# Fitting a nanobody to a barstar-like protein

The target is a Streptomyces protein containing a barstar domain, named for the inhibitor of the ribonuclease barnase. Its site combines a short N-terminal helix, neighboring strands and the loops around them.

Target sequence: MSDGTLAEVLGEGGWVHIELDLSGVVAKPGFMDRCARALTLPDYFGRNWDALADCLTDLSWAPPVRGRLVVITGWQEFARSVPHDWGMAQDVFAEAVDHWRGTETEFQVVLALGGSS

Starting nanobody: QVQLQESGGGLVQAGGSLRLSCAASGRTDSIYISGWFRQAPGTEREFVAAIFWSGGSTYYADSVKGRFTISIDKAKNTVYLQMNSLKPEDTAVYYCAALAFEDGGHPEEYWGQGTQVTVSS

The predicted pose of the binder on its target:
């Protein structure tokens, strides 16, 4: 396989793409359910902010990868509906990004912006 | 969509340095990874460096590690490639590339038109 595109380079470099689709999510319980499914969180996940932060800074149950790219789509309704919880979510994701920075197991989060600045 | 424009190429002596710029315009808030590729005459395009727009993690081809540095200025929507200790084998057209999410979450890859770098011995 050729290394002719960024997508190919990331895949051959051991990065995995994870879509966190929040379409239709308007409250914390739905958000936690989407996280559990998209990130394949373990059965012991407590579905609260501290539990999510602990899971995202651990990741020991998942196969080892060079890095994880979490792409968050459809998040705008959640952000409008429960802005405090959206702030908490962003803080938790930022903590995970910072925790893994510079390690052999990286963690990145991207917000897909459907045409808004 | 996203438009990319490279600049900063030119002629430089071996051992010298150049900084390439890649200015992004359009839906730049949808870009999540940018990178540089290069192609010399008669060869296939090869990867040089990549950077994540969030967090700033970087990835380099073995042939340029320690000599090239990729960076980003989010305020200017510009990605840079600082090329030090240049060698004649670095001579190529350098292309900026970006991965961006389009409506519906599908990633699309965008490319610039390229800038020539020529390293004389």
């Amino acid at each position: 396989m050729s290394d002719g595109t960024l997508a190919e380079v990331l895949g051959e470099g051991g990065w995995v793409h994870i879509e966190l689709d929040l379409s239709g999510v308007v409250a914390k319980p739905g958000f936690m359910d989407r996280c559990a499914r998209a990130l394949t969180l373990p059965d012991y996940f407590g579905r609260n902010w501290d539990a999510l932060a602990d899971c995202l800074t651990d990741l020991s149950w998942a196969p080892p990868v060079r890095g994880r790219l979490v792409v968050i789509t459809g998040w705008q309704e959640f952000a409008r509906s429960v802005p405090h919880d959206w702030g908490m979510a962003q803080d938790v994701f930022a903590e995970a990004v910072d925790h893994w920075r510079g390690t052999e197991t990286e963690f990145q989060v991207v917000l897909a912006l459907g045409g808004s600045s | 969509q996203v438009q990319l424009q490279e600049s900063g190429g030119g002629l430089v002596q071996a051992g010298g340095s150049l900084r390439l710029s890649c200015a992004a315009s359009g839906r730049t808030d949808s870009i999540y990874i940018s990178g540089w590729f290069r192609q010399a005459p008669g060869t296939e395009r090869e990867f040089v460096a990549a950077i994540f727009w969030s967090g700033g993690s970087t990835y380099y081809a073995d042939s340029v590690k320690g000599r090239f540095t990729i960076s980003i200025d989010k305020a200017k929507n510009t990605v840079y490639l600082q090329m030090n200790s240049l060698k004649p084998e670095d001579t190529a057209v350098y292309y900026c590339a970006a991965l961006a999410f389009e409506d519906g979450g599908h990633p699309e890859e965008y490319w610039g038109q390229g800038t020539q770098v020529t390293v004389s011995s």

All structures and outcomes here come from a predictive model, so real binding may differ. Residues are numbered sequentially along each chain, without an antibody numbering scheme. Each candidate mutates the running best, initially the starting nanobody.

## 1. What does D103S do?

Asp103, in the binder's CDR3 loop, grazes target Gly114. With serine, predicted binding is essentially unchanged, and the mutation is not kept. Ser103 only brushes target Gly114 and Gly115, suggesting that the charge matters little.

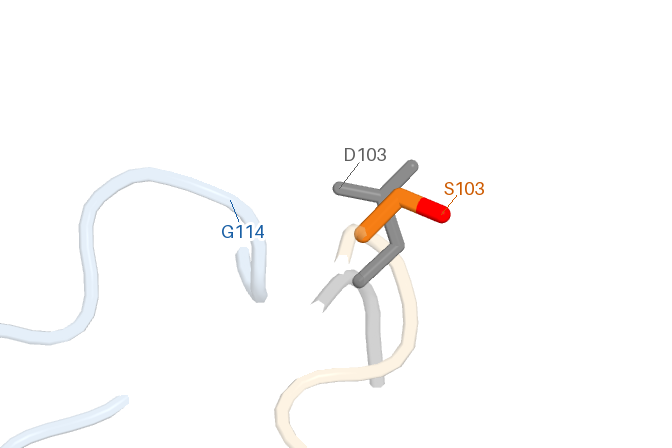
D103S beside target Gly114, with the old side chain gray, the new one orange and the target blue. In every panel, a dashed line is a polar contact in that particular model; the text goes by what most predictions agree on, which may be fewer bonds.

## 2. How does S54Y fare?

Ser54 in CDR2 lightly touches target Gln108 and Val109. The mutation is predicted to be harmless but no help, so serine stays. Despite its size, the tyrosine merely skims target Gln108.

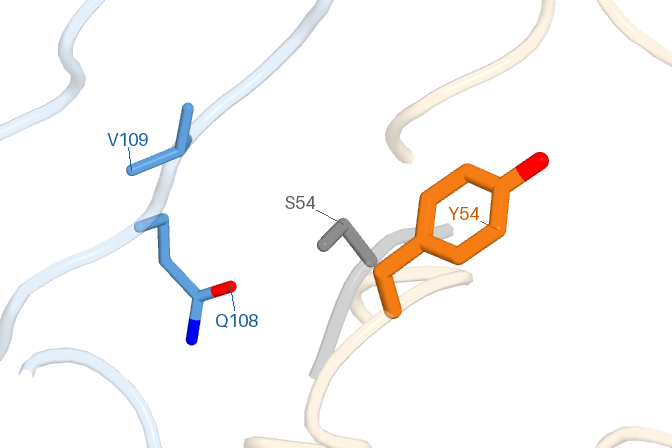
S54Y near target Gln108 and Val109.

## 3. What comes of R27Y+A97Y+D103S?

Ala97 in CDR3 rests against target Leu6, while binder Arg27 and Asp103 skim the target's C-terminal loop. This candidate ranks far lower and is dropped. The model cannot place it reliably. Since D103S alone is neutral, suspicion falls on the tyrosines, with Tyr97 perhaps crowding the target helix.

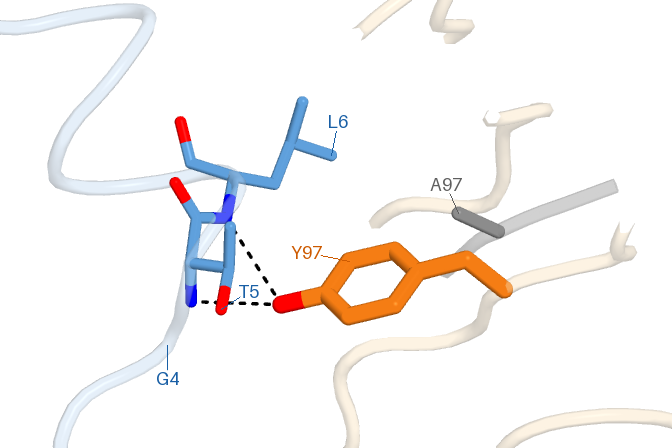
A97Y beside target Gly4, Thr5 and Leu6.

## 4. What happens with G35R?

Gly35 in CDR1 sits just within reach of target Leu6. Computed binding goes down sharply, and glycine stays. No dependable complex emerges, probably because a long, charged side chain fits poorly against the helix.

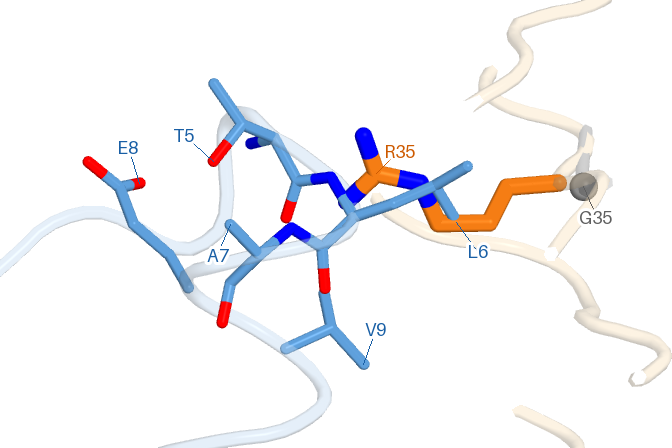
G35R laid onto the earlier pose, with target residues Thr5 through Val9.

## 5. Where does Y32K+I33V+G55S rank?

In CDR1, Tyr32 packs against target Leu69 and Val110, and Ile33 against target Leu6 and Leu10. Gly55 in CDR2 brushes target Arg101 and Gln108. The candidate ranks lower and is set aside. Its placement is uncertain. Adding charge and trimming a side chain at a hydrophobic patch could hurt, but no mutation is isolated.

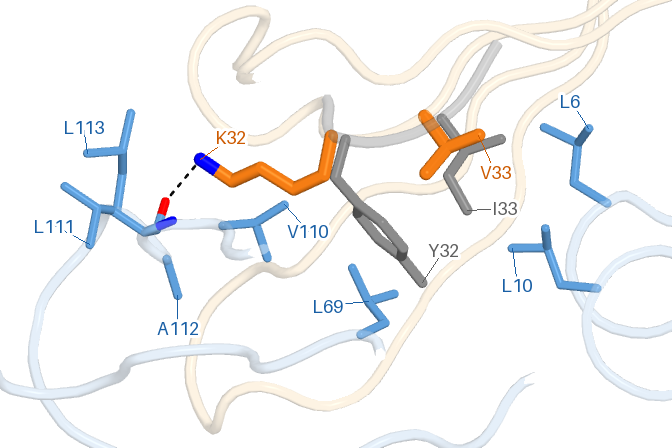
Y32K and I33V near target Leu6, Leu10, Leu69 and Val110.

## 6. What does G56A+F101Y+G105F change?

Binder Gly56 has no steady partner. In CDR3, Phe101 lies against target Val71 and Val110, and Gly105 grazes target Thr73. Predicted affinity is higher, and this becomes the running best.

Tyr101 keeps the old packing, adds target Leu69 and Ala112, hydrogen-bonds to target His17 and pairs backbones with target Leu113. Phe105 covers target His17, Ile18, Glu19 and Val71, while Ala56 still lacks a partner. The rings plausibly help by covering the strands, with tyrosine's hydroxyl suiting the polar histidine, though this candidate cannot divide the credit.

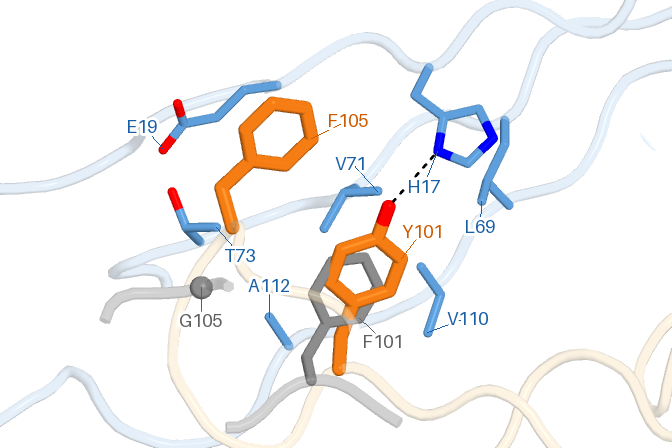
F101Y and G105F among target His17, Glu19, Leu69, Val71 and Val110.

## 7. How does Y32V compare?

Binder Tyr32 now contacts target Leu10, Leu69 and Val110. The candidate ranks about the same, so tyrosine stays. Valine still reaches the latter two, suggesting that a smaller hydrophobic group can suffice here.

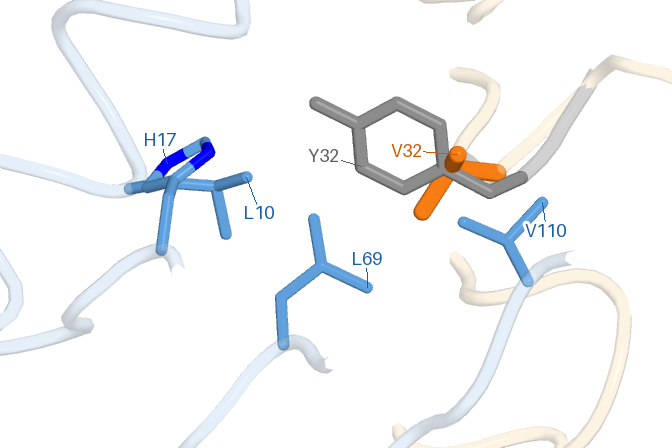
Y32V with target Leu10, His17, Leu69 and Val110.

## 8. What follows from G55Q+L99Y+G104M?

Binder Gly55 and Gly104 make backbone hydrogen bonds to target Arg101 and Leu113, respectively. Leu99 in CDR3 leans on target Leu6 and Ala7. Predicted binding is greatly reduced, and all three mutations are discarded. Each adds bulk at an existing contact, so crowding is plausible, but there is no reliable structure to show it.

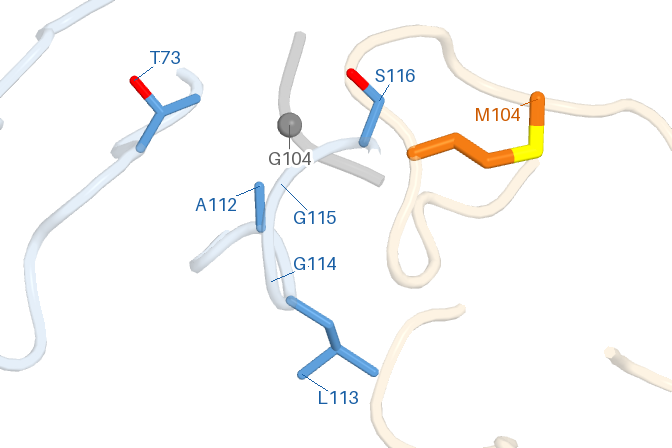
G104M laid onto the earlier pose, near target Thr73 and Ala112 through Ser116.

## 9. What does G35L do?

Binder Gly35 still makes only glancing contact with target Leu6. Leucine is predicted to be very harmful and is not kept. The binding geometry is again unresolved. Because leucine is uncharged, lack of space now looks likelier than charge alone.

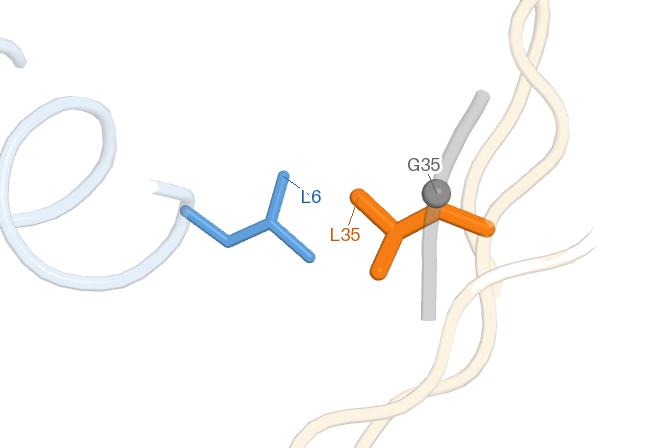
G35L beside target Leu6.

## 10. What happens with F105G?

Binder Phe105 spans target His17, Ile18, Glu19 and Val71. On reverting to glycine, computed binding goes down, so phenylalanine stays. Only a faint touch on target Thr73 remains, and binder Tyr101 and Gly104 lose their backbone bonds to target Leu113. This isolates a contribution from the ring, which may both cover the strands and steady CDR3.

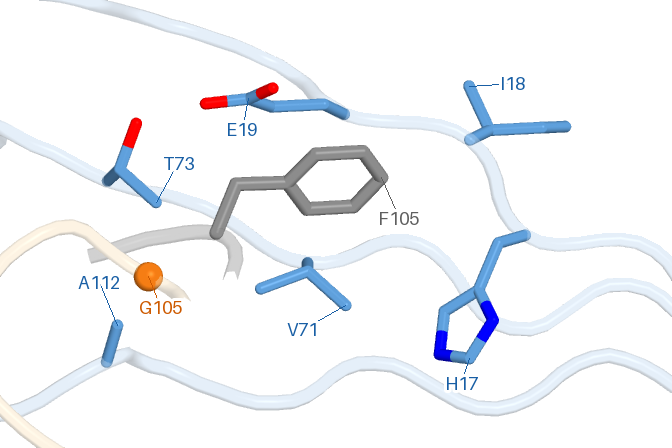
F105G with target His17, Ile18, Glu19, Val71 and Thr73.

## 11. How does Y32G+S57T+Y101D fare?

Binder Tyr32 and Tyr101 share the patch around target Leu69 and Val110, while Ser57 in CDR2 hydrogen-bonds to target Glu106. Predicted affinity is far lower, and the running best stands. The model finds no convincing arrangement. Removing both rings and putting a carboxylate near hydrophobic residues is a likely cause.

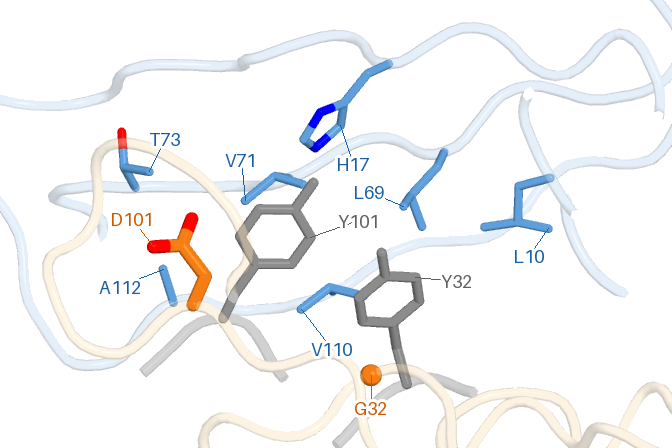
Y101D and Y32G near target Leu10, His17, Leu69, Val71 and Val110.

## 12. Where does L99N rank?

Binder Leu99 sits against Leu6 and Ala7 of the target helix. The candidate ranks higher and becomes the running best. Asn99 retains only the Leu6 contact. Elsewhere, binder Tyr32 and Tyr101 gain packing with target His17, and binder Ile33 regains target Leu6 as binder Glu109 loses it. A smaller, polar residue may let its neighbors settle, but these mixed changes do not clearly explain the gain.

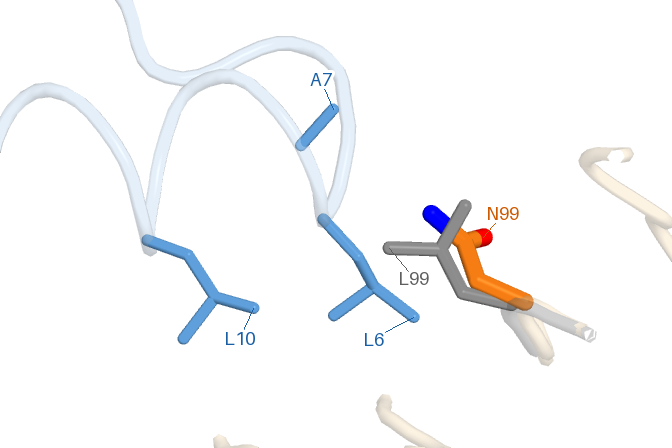
L99N beside target Leu6, Ala7 and Leu10.

## 13. What comes of S30G+Y32F+F105W?

Binder Ser30 contacts target Leu113, while binder Tyr32 and Phe105 both lie on the strands around target His17. Computed binding goes down steeply, and nothing is carried forward. Gly30 keeps only faint contacts, Phe32 loses target His17, and Trp105 loses target Ile18. Backbone pairing with target Leu113 also shifts from binder Gly104 to Glu102, hinting at a rearranged CDR3, though no single mutation can be blamed.

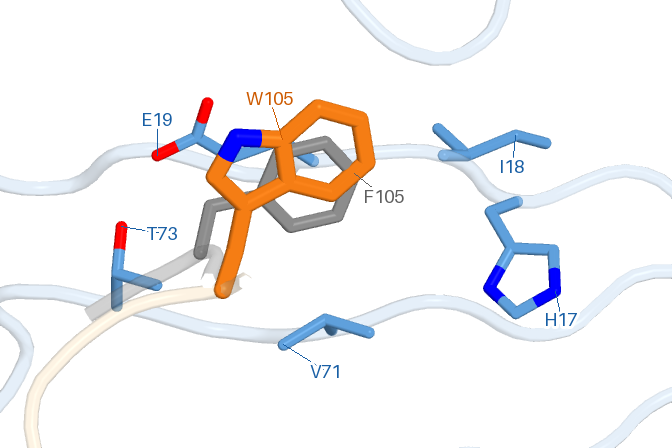
F105W with target His17, Ile18, Glu19, Val71 and Thr73.

## 14. How does G35D compare?

Binder Gly35 remains in slight contact with target Leu6. Aspartate ranks far lower and is rejected. Like arginine and leucine, it leaves the complex poorly defined. Positive, hydrophobic and negative side chains all fare alike, suggesting a need for glycine's small size or backbone freedom.

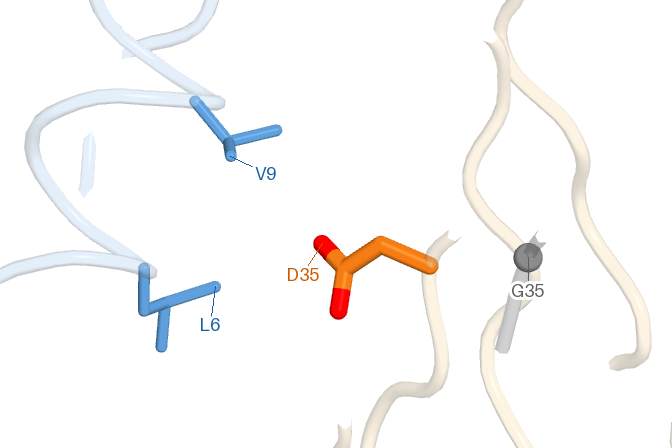
G35D near target Leu6 and Val9.

## 15. What does S57P change?

Binder Ser57 hydrogen-bonds to target Glu106. Predicted binding is improved, making this the running best. Proline trades that bond for packing against target Trp15 and Glu106. Its neighbor Ala56 now contacts target Arg101 and forms a backbone hydrogen bond to target Gln108. The rigid, nonpolar ring probably suits the tryptophan and may hold CDR2 in a useful shape.

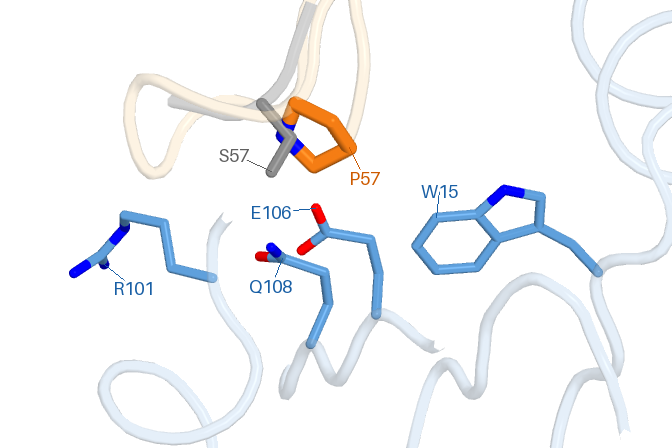
S57P among target Trp15, Arg101, Glu106 and Gln108.

## 16. What follows from Y32T+G104F+F105L?

Binder Tyr32 touches target His17, Leu69 and Val110. In CDR3, Gly104 pairs backbones with target Leu113, and Phe105 covers the patch around target Ile18. The combination is predicted to be very harmful and is dropped.

Phe104 takes over that patch but lacks the backbone bond, Leu105 finds no steady partner, and Thr32 keeps only target Leu69. Filling the same patch apparently cannot offset the losses around it.

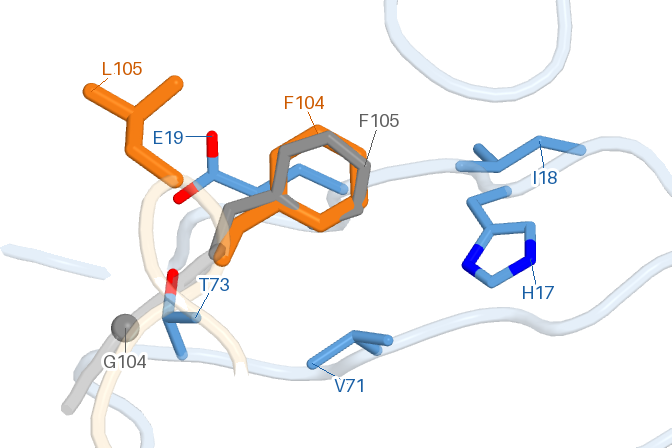
G104F and F105L near target His17, Ile18, Glu19 and Val71, with the old binder laid onto the new pose.

## What does this target want?

The overall best is candidate 15, which carries G56A+S57P+L99N+F101Y+G105F. It ranks far higher than the start, and its interface is confidently modelled.

Final nanobody: QVQLQESGGGLVQAGGSLRLSCAASGRTDSIYISGWFRQAPGTEREFVAAIFWSGAPTYYADSVKGRFTISIDKAKNTVYLQMNSLKPEDTAVYYCAANAYEDGFHPEEYWGQGTQVTVSS

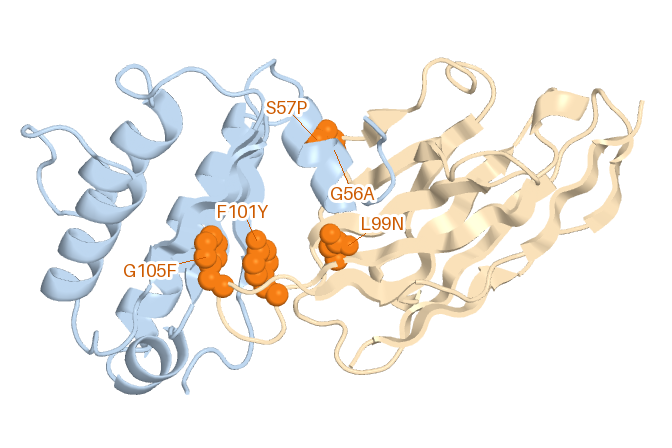
The final complex, with the target pale blue, the binder pale orange and mutated side chains as orange spheres.

The predictions favor aromatic coverage of the target's strands. Binder Phe105 has the most direct support, while Tyr101 combines packing with a hydrogen bond to target His17. Binder position 32 appears to need hydrophobic contact, which tyrosine or valine supplies. In CDR2, proline at 57 is favored beside target Trp15, which binder Phe52 and Tyr59 also contact.

Around the target helix, the modelled interface rests on binder Ile33, Phe37, Phe47 and Ala97, with asparagine preferred to leucine at 99. Above all, the predictions favor leaving Gly35 alone. More tentatively, since the evidence comes from combined mutations, they favor keeping binder positions 97 and 104 small, preserving backbone pairing with target Leu113, and avoiding charge at binder positions 32 and 101.